# Design review: a minibinder against a Streptomyces oxidoreductase

The target was an oxidoreductase from an unclassified Streptomyces, possibly a single domain of the protein.

Target sequence: MRDKVVIDTCNYYAERDGHDPELDSDATTSSERIRAHTRANVVKAFNAIYWENLRDGDRPKGAPDRLAIPISGSDEDAKAVVAGLIRDIGFDPVDAGNLGQGGRKHQPGTKAYGAEMRAEELSALFHAV

Starting binder: SNPDEVWARLKEVDIQIIGDGRDDPGITPEDEYRMREIVAKAKHFEIISASVRQDPDNPNRFIFTILLRRKPPGQ

In silico complex, binder last:
């Protein structure tokens, strides 16, 4: 039987999407709702990198200016698969943690959102908080 | 740990990528195309299908979906 991983690249913006009391209060996250709805191994990724950086910012493995992409998810094998995809396309994945606690670290309004950081810098940010 | 050991323990895996546009209250074909072109660079995955659909939880919003399949080892 083939396993399935869902990468959630989406963000919640109250002015775009309409105010939602649970999302506005951070009582839940949009990725956790997708997990609840789909019952899938959800990984939040690609939500915190601007399109221009995703388009142009890929670099060879080991390059000193290779950009990091944060990932969050509660299934470690699912995160490993997504990390492999991120490495394949020229970026360094950085694990922010499980879907809820980790996802809150790189959703809109956080320092990681839109950041142009190397993996070491982003990892330090996630472990500082 | 050894990357080959990580890949060897992972079963055959499909990835569904979902997105809702980054600069537009509705999704356009360009948003799906953009992400599809990025993931097409991945050497260990192949694109199986791509589509755009209305968000069932927010009918004013469209969602793109890209289905990727992990290539067998050695391809």
């Amino acid at each position: 039987m083939r396993d399935k991983v869902v990468i959630d690249t989406c963000n919640y913006y109250a002015e775009r999407d309409g105010h939602d009391p649970e999302l506005d209060s951070d009582a839940t996250t949009s990725s956790e709702r997708i997990r609840a709805h789909t019952r899938a191994n959800v990984v939040k990724a690609f939500n915190a990198i601007y399109w221009e950086n995703l388009r142009d910012g890929d670099r060879p493995k080991g390059a000193p200016d290779r950009l990091a992409i944060p990932i969050s998810g509660s299934d470690e094998d699912a995160k490993a698969v997504v990390a492999g995809l991120i490495r394949d396309i020229g970026f360094d994945p950085v694990d922010a943690g499980n879907l809820g606690q980790g996802g809150r670290k790189h959703q809109p309004g956080t320092k990681a959102y839109g950041a142009e950081m190397r993996a070491e810098e982003l990892s330090a940010l996630f472990h500082a908080v | 740990s050894n990357p080959d050991e990580v890949w060897a323990r992972l079963k055959e895996v499909d990835i569904q990528i979902i997105g809702d546009g980054r600069d537009d209250p509705g999704i356009t074909p360009e948003d799906e195309y953009r992400m599809r072109e990025i993931v097409a660079k991945a050497k260990h995955f192949e694109i199986i299908s791509a589509s755009v659909r209305q968000d069932p939880d927010n009918p004013n919003r469209f969602i793109f979906t890209i289905l990727l399949r992990r290539k067998p080892p050695g391809q």

All structures here were computed, so every effect on binding is a prediction and not a measurement.

## 1. I15K, I18F, G19V

With I15K, I18F and G19V in the binder, predicted binding was far weaker than for the starting design, which remained the template for further changes. Binder I15 had rested against target I7 and V81, whereas lysine only grazed target V5. Binder F18 still met target V6 but lacked the isoleucine's backbone hydrogen bonds to target I7 and T9. A charge in a nonpolar site and frayed strand pairing were both plausible causes.

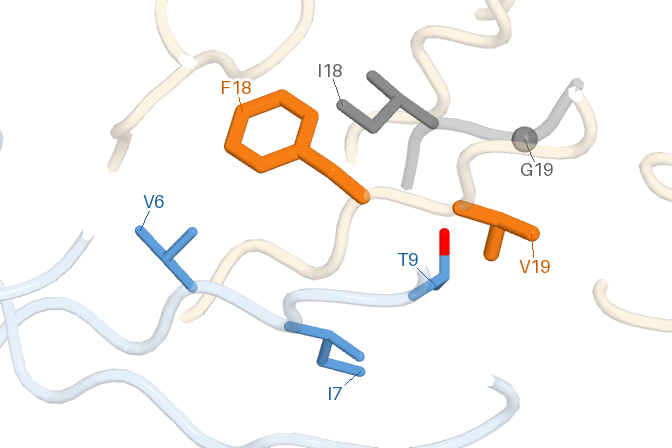
Binder changes I18F and G19V near target V6, I7 and T9, with old side chains gray, new ones orange and target residues blue. Only one of the repeated predictions is pictured each time, with dashes for its possible hydrogen bonds; the text counts only contacts that most of the models share.

## 2. E12D

E12D left predicted binding about the same and was not kept. Binder position 12 lost its backbone hydrogen bond to target D3, and binder D14 its salt bridge to target R2. New salt bridges from binder R9 to target D3 and D75 may have compensated.

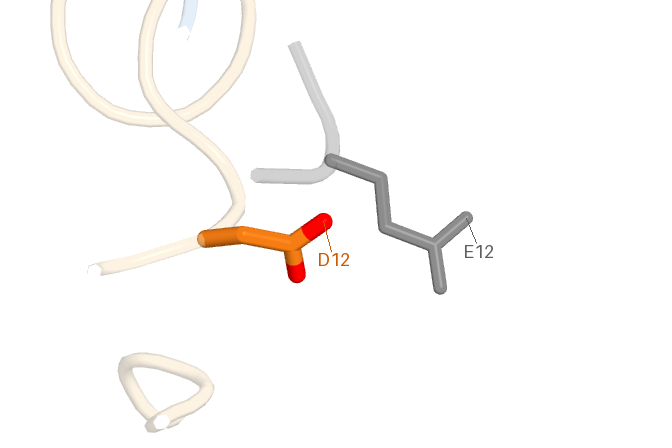
Binder change E12D, with no target residue near enough to be drawn.

## 3. E12R, I15E, F64K

Together, E12R, I15E and F64K were predicted to destabilize the complex severely, and the template stood. The variant could not be placed reliably on the target, so its contacts were unknown. Burying a glutamate where binder I15 had met target I7 and V81 would probably be costly, although the other changes could also have disturbed the interface or the fold.

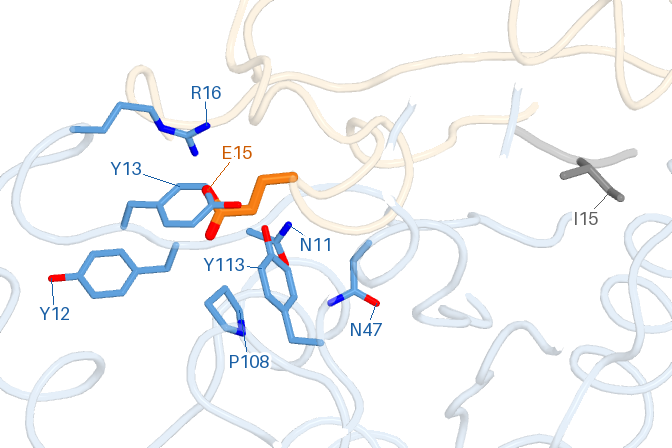
Binder change I15E, overlaid on the template's pose, with target residues including N11, Y13 and R16.

## 4. R9K, D14Q, Q16I

The predicted effect of R9K, D14Q and Q16I was neutral, leaving the template unchanged. The salt bridges from binder R9 to target D77 and from binder D14 to target R2 disappeared. Binder I16 preserved the backbone pairing with target V5 and I7 and added contact with target M1, K4 and V6. Isoleucine suits a strand, and its extra packing may have offset the lost charge pairs.

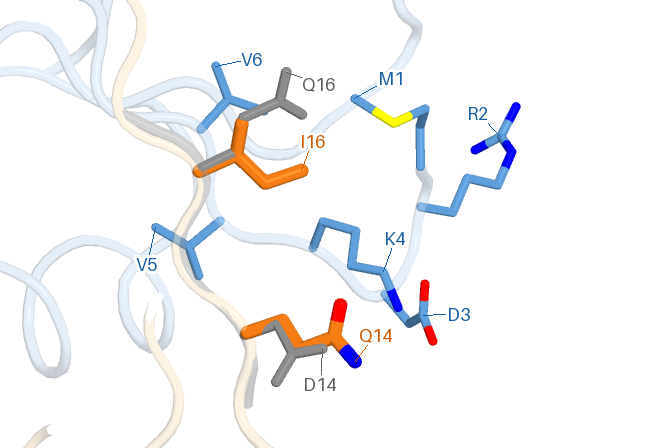
Binder changes Q16I and D14Q beside target residues M1 through V6.

## 5. V6A, G19P, R69Q

V6A, G19P and R69Q brought a predicted loss and were dropped. The binder shifted, its position 6 moving from target A80 to D77, while Q69 gave up the arginine's contact with target R2. Binder P19 made no lasting contact, and binder Q16 lost its backbone bond to target V5. Proline fits strands poorly and may have distorted this one, outweighing any relief from separating the like-charged arginines.

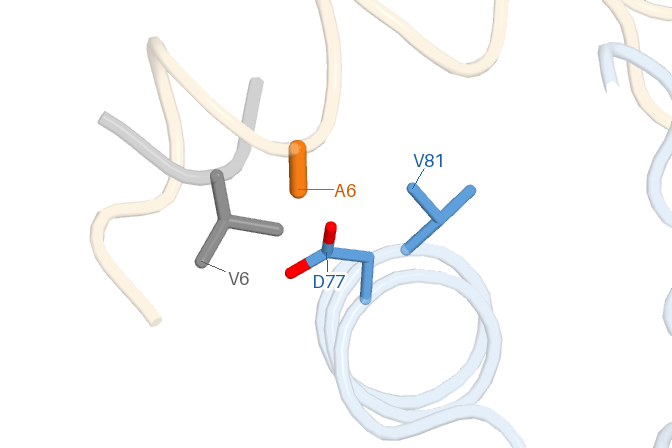
Binder change V6A with target D77 and V81.

## 6. Q16I, D24M, I38R

Q16I, D24M and I38R were predicted to stabilize the complex, and this variant became the template. In the binder's second helix, I38 had lain against target W51 and L54. Arginine kept the L54 contact, reached target I89, formed a salt bridge with target D58 and hydrogen-bonded to the backbone of target L54 and R55. Its long stem and charged tip seemed suited to this mixed surface.

Binder I16 again met target M1, K4 and V6, while binder M24 had no stable partner. The contacts pointed to I38R, but its contribution was not isolated.

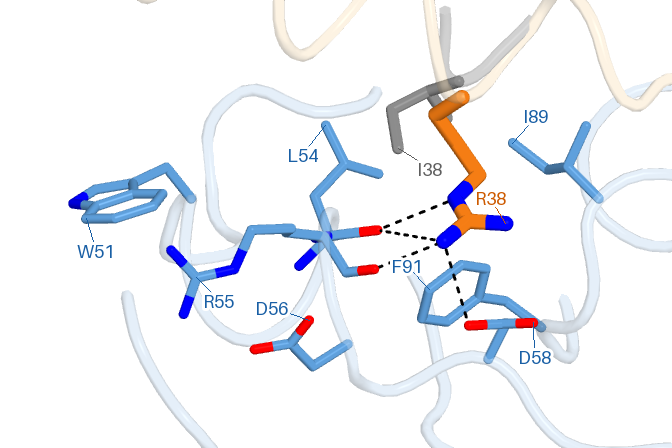
Binder change I38R among target W51, L54, R55, D58 and I89.

## 7. D14Q, G19Y, K43R

Predicted binding was stronger with D14Q, G19Y and K43R, and all were carried forward. Binder D14 had only brushed target V5 in the template; in the shifted pose, Q14 paired through its backbone with target D3 and V5. Binder R43 replaced a backbone hydrogen bond to target D88 with a salt bridge. Binder Y19, like the glycine, hardly reached target T9 and C10. Better strand pairing and the new charge pair could each have helped.

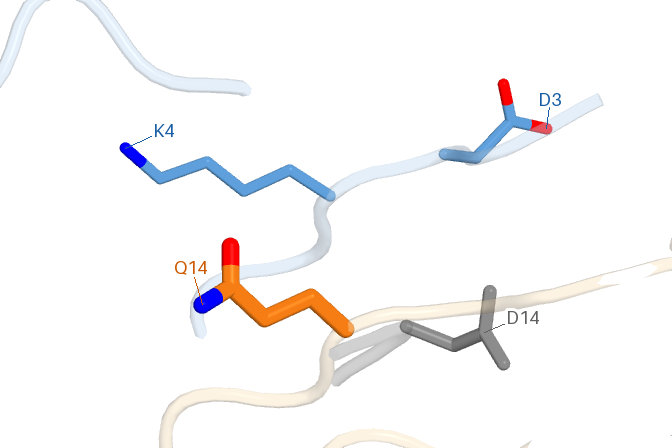
Binder change D14Q beside target D3 and K4.

## 8. N2M, V13A, I17L

The modelled interface deteriorated sharply with N2M, V13A and I17L, so none was adopted. Binder L17 retained target I7 and also reached T9 and F46, and binder A13 gained a backbone bond to target K4. At the binder's N-terminus, however, M2 had no lasting partner, S1 left target E76 and D77, and P3 left target A80. Those losses may have mattered, but the contacts did not clearly explain so large an effect.

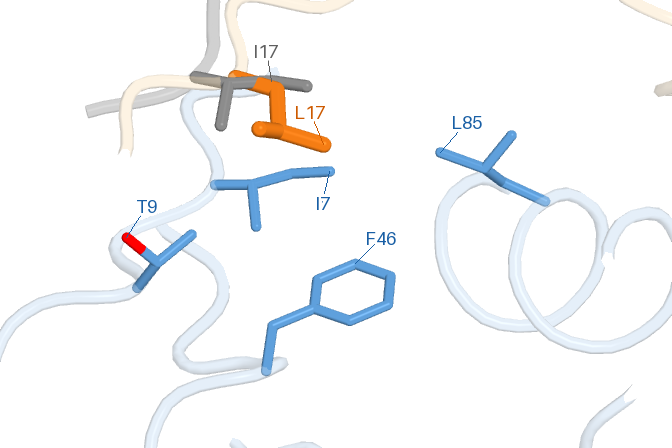
Binder change I17L with target I7, T9, F46 and L85.

## 9. Q14L, D23Q, P25I

Q14L, D23Q and P25I produced a large predicted loss and were discarded. Binder position 14 now paired with target V5 and I7 instead of D3 and V5, suggesting that the strand had slipped out of register. In the binder's loop, Q23 lacked the aspartate's salt bridge to target R16, and position 25 moved from target W51 to Y50 and Y113. Removing both a charge and a rigid proline may have let the binder slide.

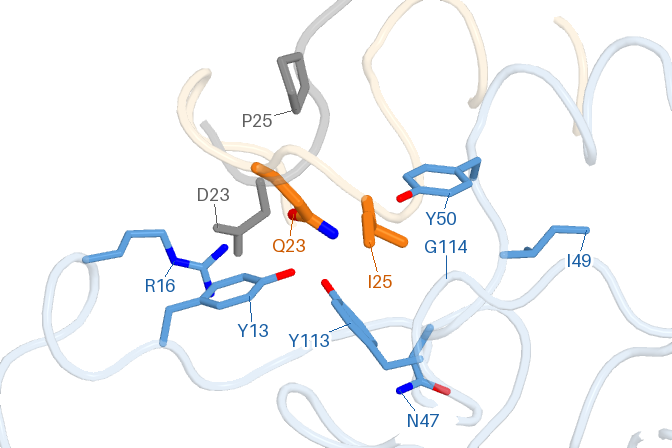
Binder changes P25I and D23Q near target Y13, R16, Y50 and Y113.

## 10. R38H, V39N, R61K

For R38H, V39N and R61K, the predicted effect was strongly negative, and the template was retained. Binder R38 had leaned on target I89 and hydrogen-bonded to its backbone, whereas the shorter histidine found no stable contact. Binder V39 had touched target L85, but polar asparagine only skimmed target I89. Contact between binder K61 and target C10 apparently could not make up for this loosening of the second helix.

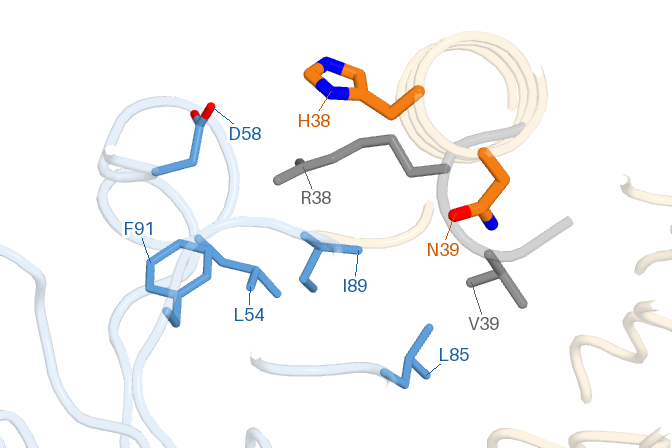
Binder changes R38H and V39N facing target L54, D58, L85 and I89.

## 11. R36M

R36M alone gave a predicted gain and entered the template. The binder's arginine had made no lasting target contact, while methionine settled against target L85. Binder M24, I27 and M35 also gained contacts with target L54, R55 and I89, respectively. A flexible, uncharged side chain probably allowed the second helix and the preceding loop to sit closer to this largely hydrophobic patch.

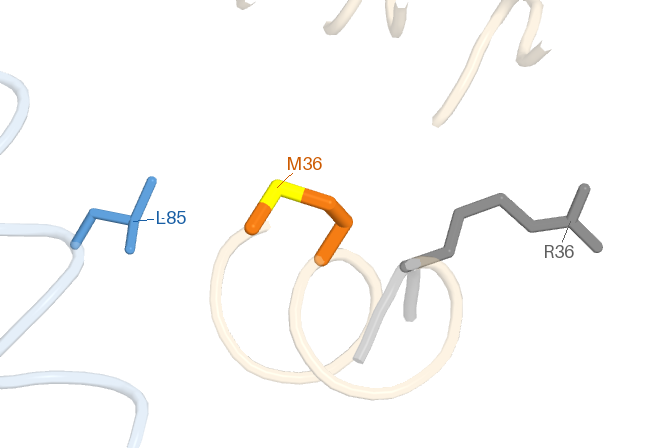
Binder change R36M beside target L85.

## 12. D20E

D20E made no appreciable difference to predicted binding, so the template kept aspartate. Either acid at this end of the binder's first strand formed a salt bridge with target R16 while lying near the like-charged target D17. The added length seemed to leave that balance intact.

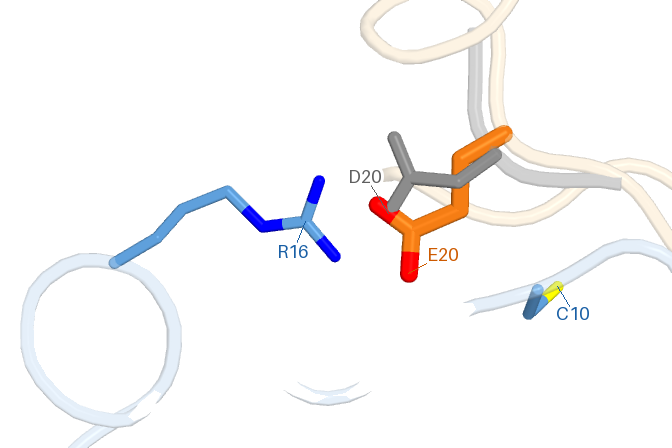
Binder change D20E with target C10 and R16.

## 13. I17N, D23F, V39Y

Predicted binding became much weaker with I17N, D23F and V39Y, which were set aside. Binder N17 hydrogen-bonded to target T9 but gave up the isoleucine's nonpolar contact with target I7. Binder F23 lay against target Y13 and R16 without the former salt bridge, and binder Y39 still reached target L85. The pose shifted and binder Q14 lost its backbone bond to target D3, suggesting that the new contacts were poor substitutes.

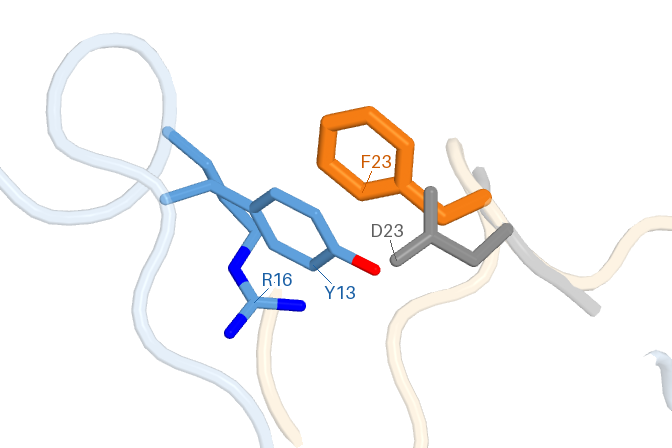
Binder change D23F near target Y13 and R16.

## 14. Q14D, I15W, I17Y

Q14D, I15W and I17Y were predicted to destabilize the complex greatly and were not retained. No dependable bound arrangement emerged. Binder I15 and I17 had both contacted target I7, and large aromatic rings may not have fitted beside the paired strands. Aspartate at binder position 14 was a less likely cause, having been present in earlier templates.

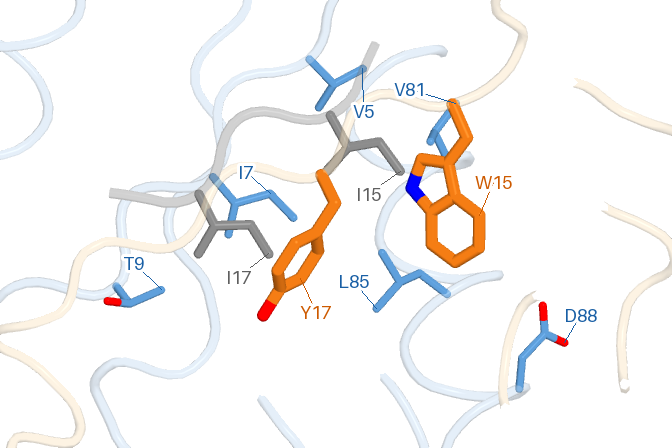
Binder changes I15W and I17Y, overlaid on the template's pose, with target V5, I7, T9, V81 and L85.

## 15. P3E, V13Q, V39W

A large predicted loss followed P3E, V13Q and V39W, and the template stayed as it was. Binder E3 lacked the proline's contact with target A80, while binder Q13 hydrogen-bonded to the backbone of target D3. Binder position 39 left target L85 for W51, L54 and I89 as the pose moved. Although tryptophan found new partners, its bulk may have displaced the binder, whose S1 came away from target E76 and D77.

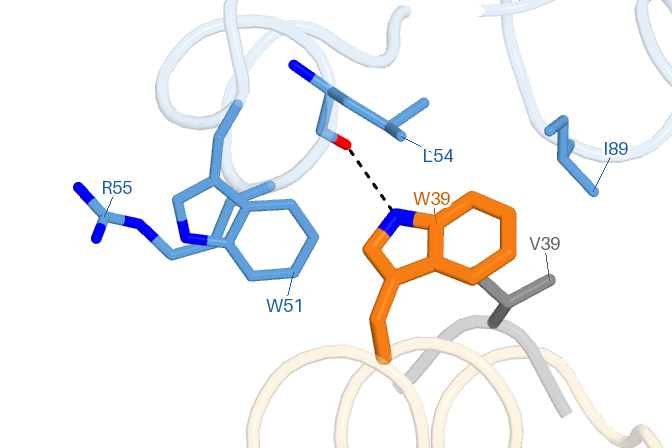
Binder change V39W among target W51, L54, R55 and I89.

## 16. I17M, M36R, R61F

With I17M, M36R and R61F, the modelled interface deteriorated markedly, and the variant was dropped. Binder position 17 traded target I7 for T9, and binder F61 had no stable partner. Restoring binder R36 removed the contact with target L85. That reversal of variant 11 probably accounted for some of the predicted loss.

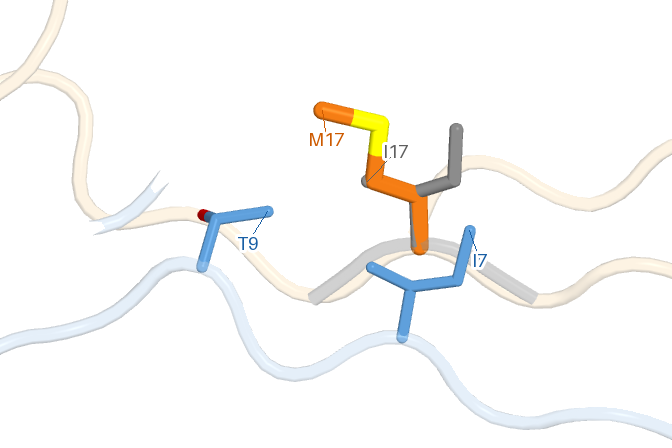
Binder change I17M beside target I7 and T9.

## 17. R38K

Predicted binding was essentially unchanged by R38K, and arginine stayed in the template. The binder's lysine preserved the salt bridge with target D58 but neither rested on target I89 nor bonded to its backbone. In this template, a positive charge with enough reach appeared sufficient.

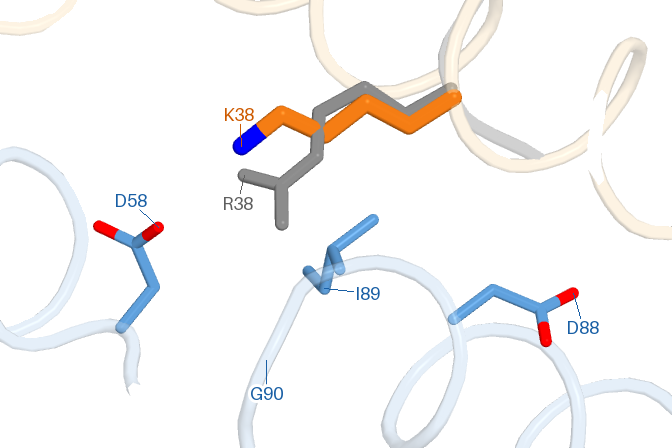
Binder change R38K with target D58, D88, I89 and G90.

## 18. L10Y, G26T, R38T

The combination of L10Y, G26T and R38T had a strongly negative predicted effect and was not kept. Binder Y10 made fuller contact with target D3 and V81, but binder T38 lost the salt bridge to target D58 and scarcely reached I89. In the binder's loop, T26 lacked the glycine's faint contact with target W51 and R55, and M24 left target L54. The missing charge, a less flexible loop or both could have been responsible.

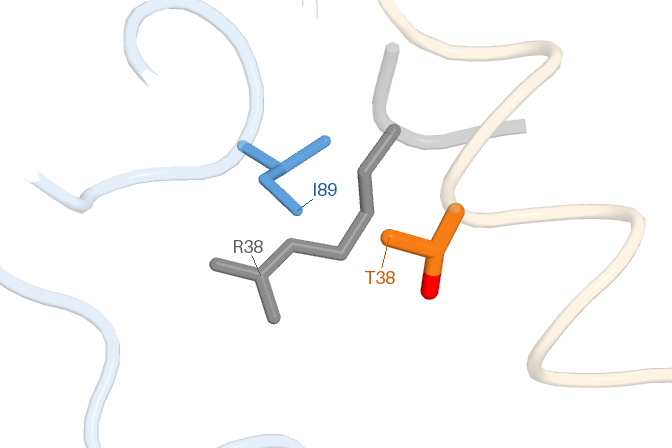
Binder change R38T near target I89.

## The resulting design

The best design was variant 11, whose predicted binding was far stronger than that of the start. It carried D14Q, Q16I, G19Y, D24M, R36M, I38R and K43R, and its interface was modelled with confidence.

Final binder: SNPDEVWARLKEVQIIIIYDGRDMPGITPEDEYRMMERVAKARHFEIISASVRQDPDNPNRFIFTILLRRKPPGQ

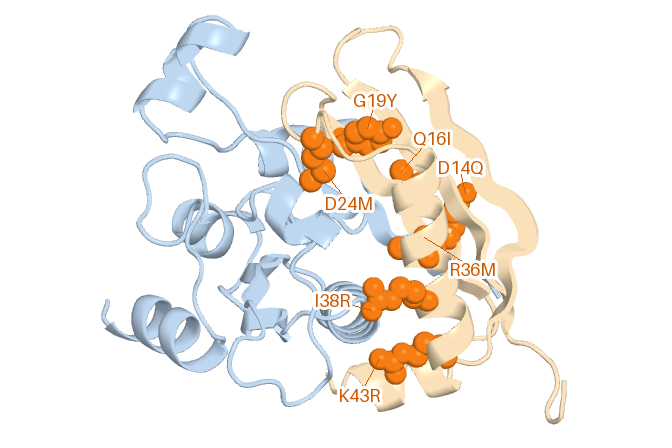
The whole final complex, with the target pale blue, the binder pale orange and side chains that differ from the start as orange spheres.

## What this target wants from a binder

The predictions favored a binder strand whose positions 14, 16 and 18 paired with the target backbone from D3 to T9, with binder I15 and I17 against target I7. Every variant replacing I15 or I17 showed a large predicted loss, even with leucine at 17, though always alongside other changes.

On the binder's second helix, they favored methionine at 36 and a compact nonpolar residue, valine, at 39, both against target L85. Long, positive side chains at binder 38 and 43 complemented target D58 and D88, with arginine or lysine serving at 38. R36M was the only predicted gain traced to a single change. Near target R16, the favored design had acids at binder 20 and 23, and either aspartate or glutamate served at 20.

Mostly on the evidence of combined changes, the predictions argued against charged or aromatic residues at binder 15, polar or aromatic residues at 17 and 39, proline at 19, loss of the acid at 23, and short polar residues at 38.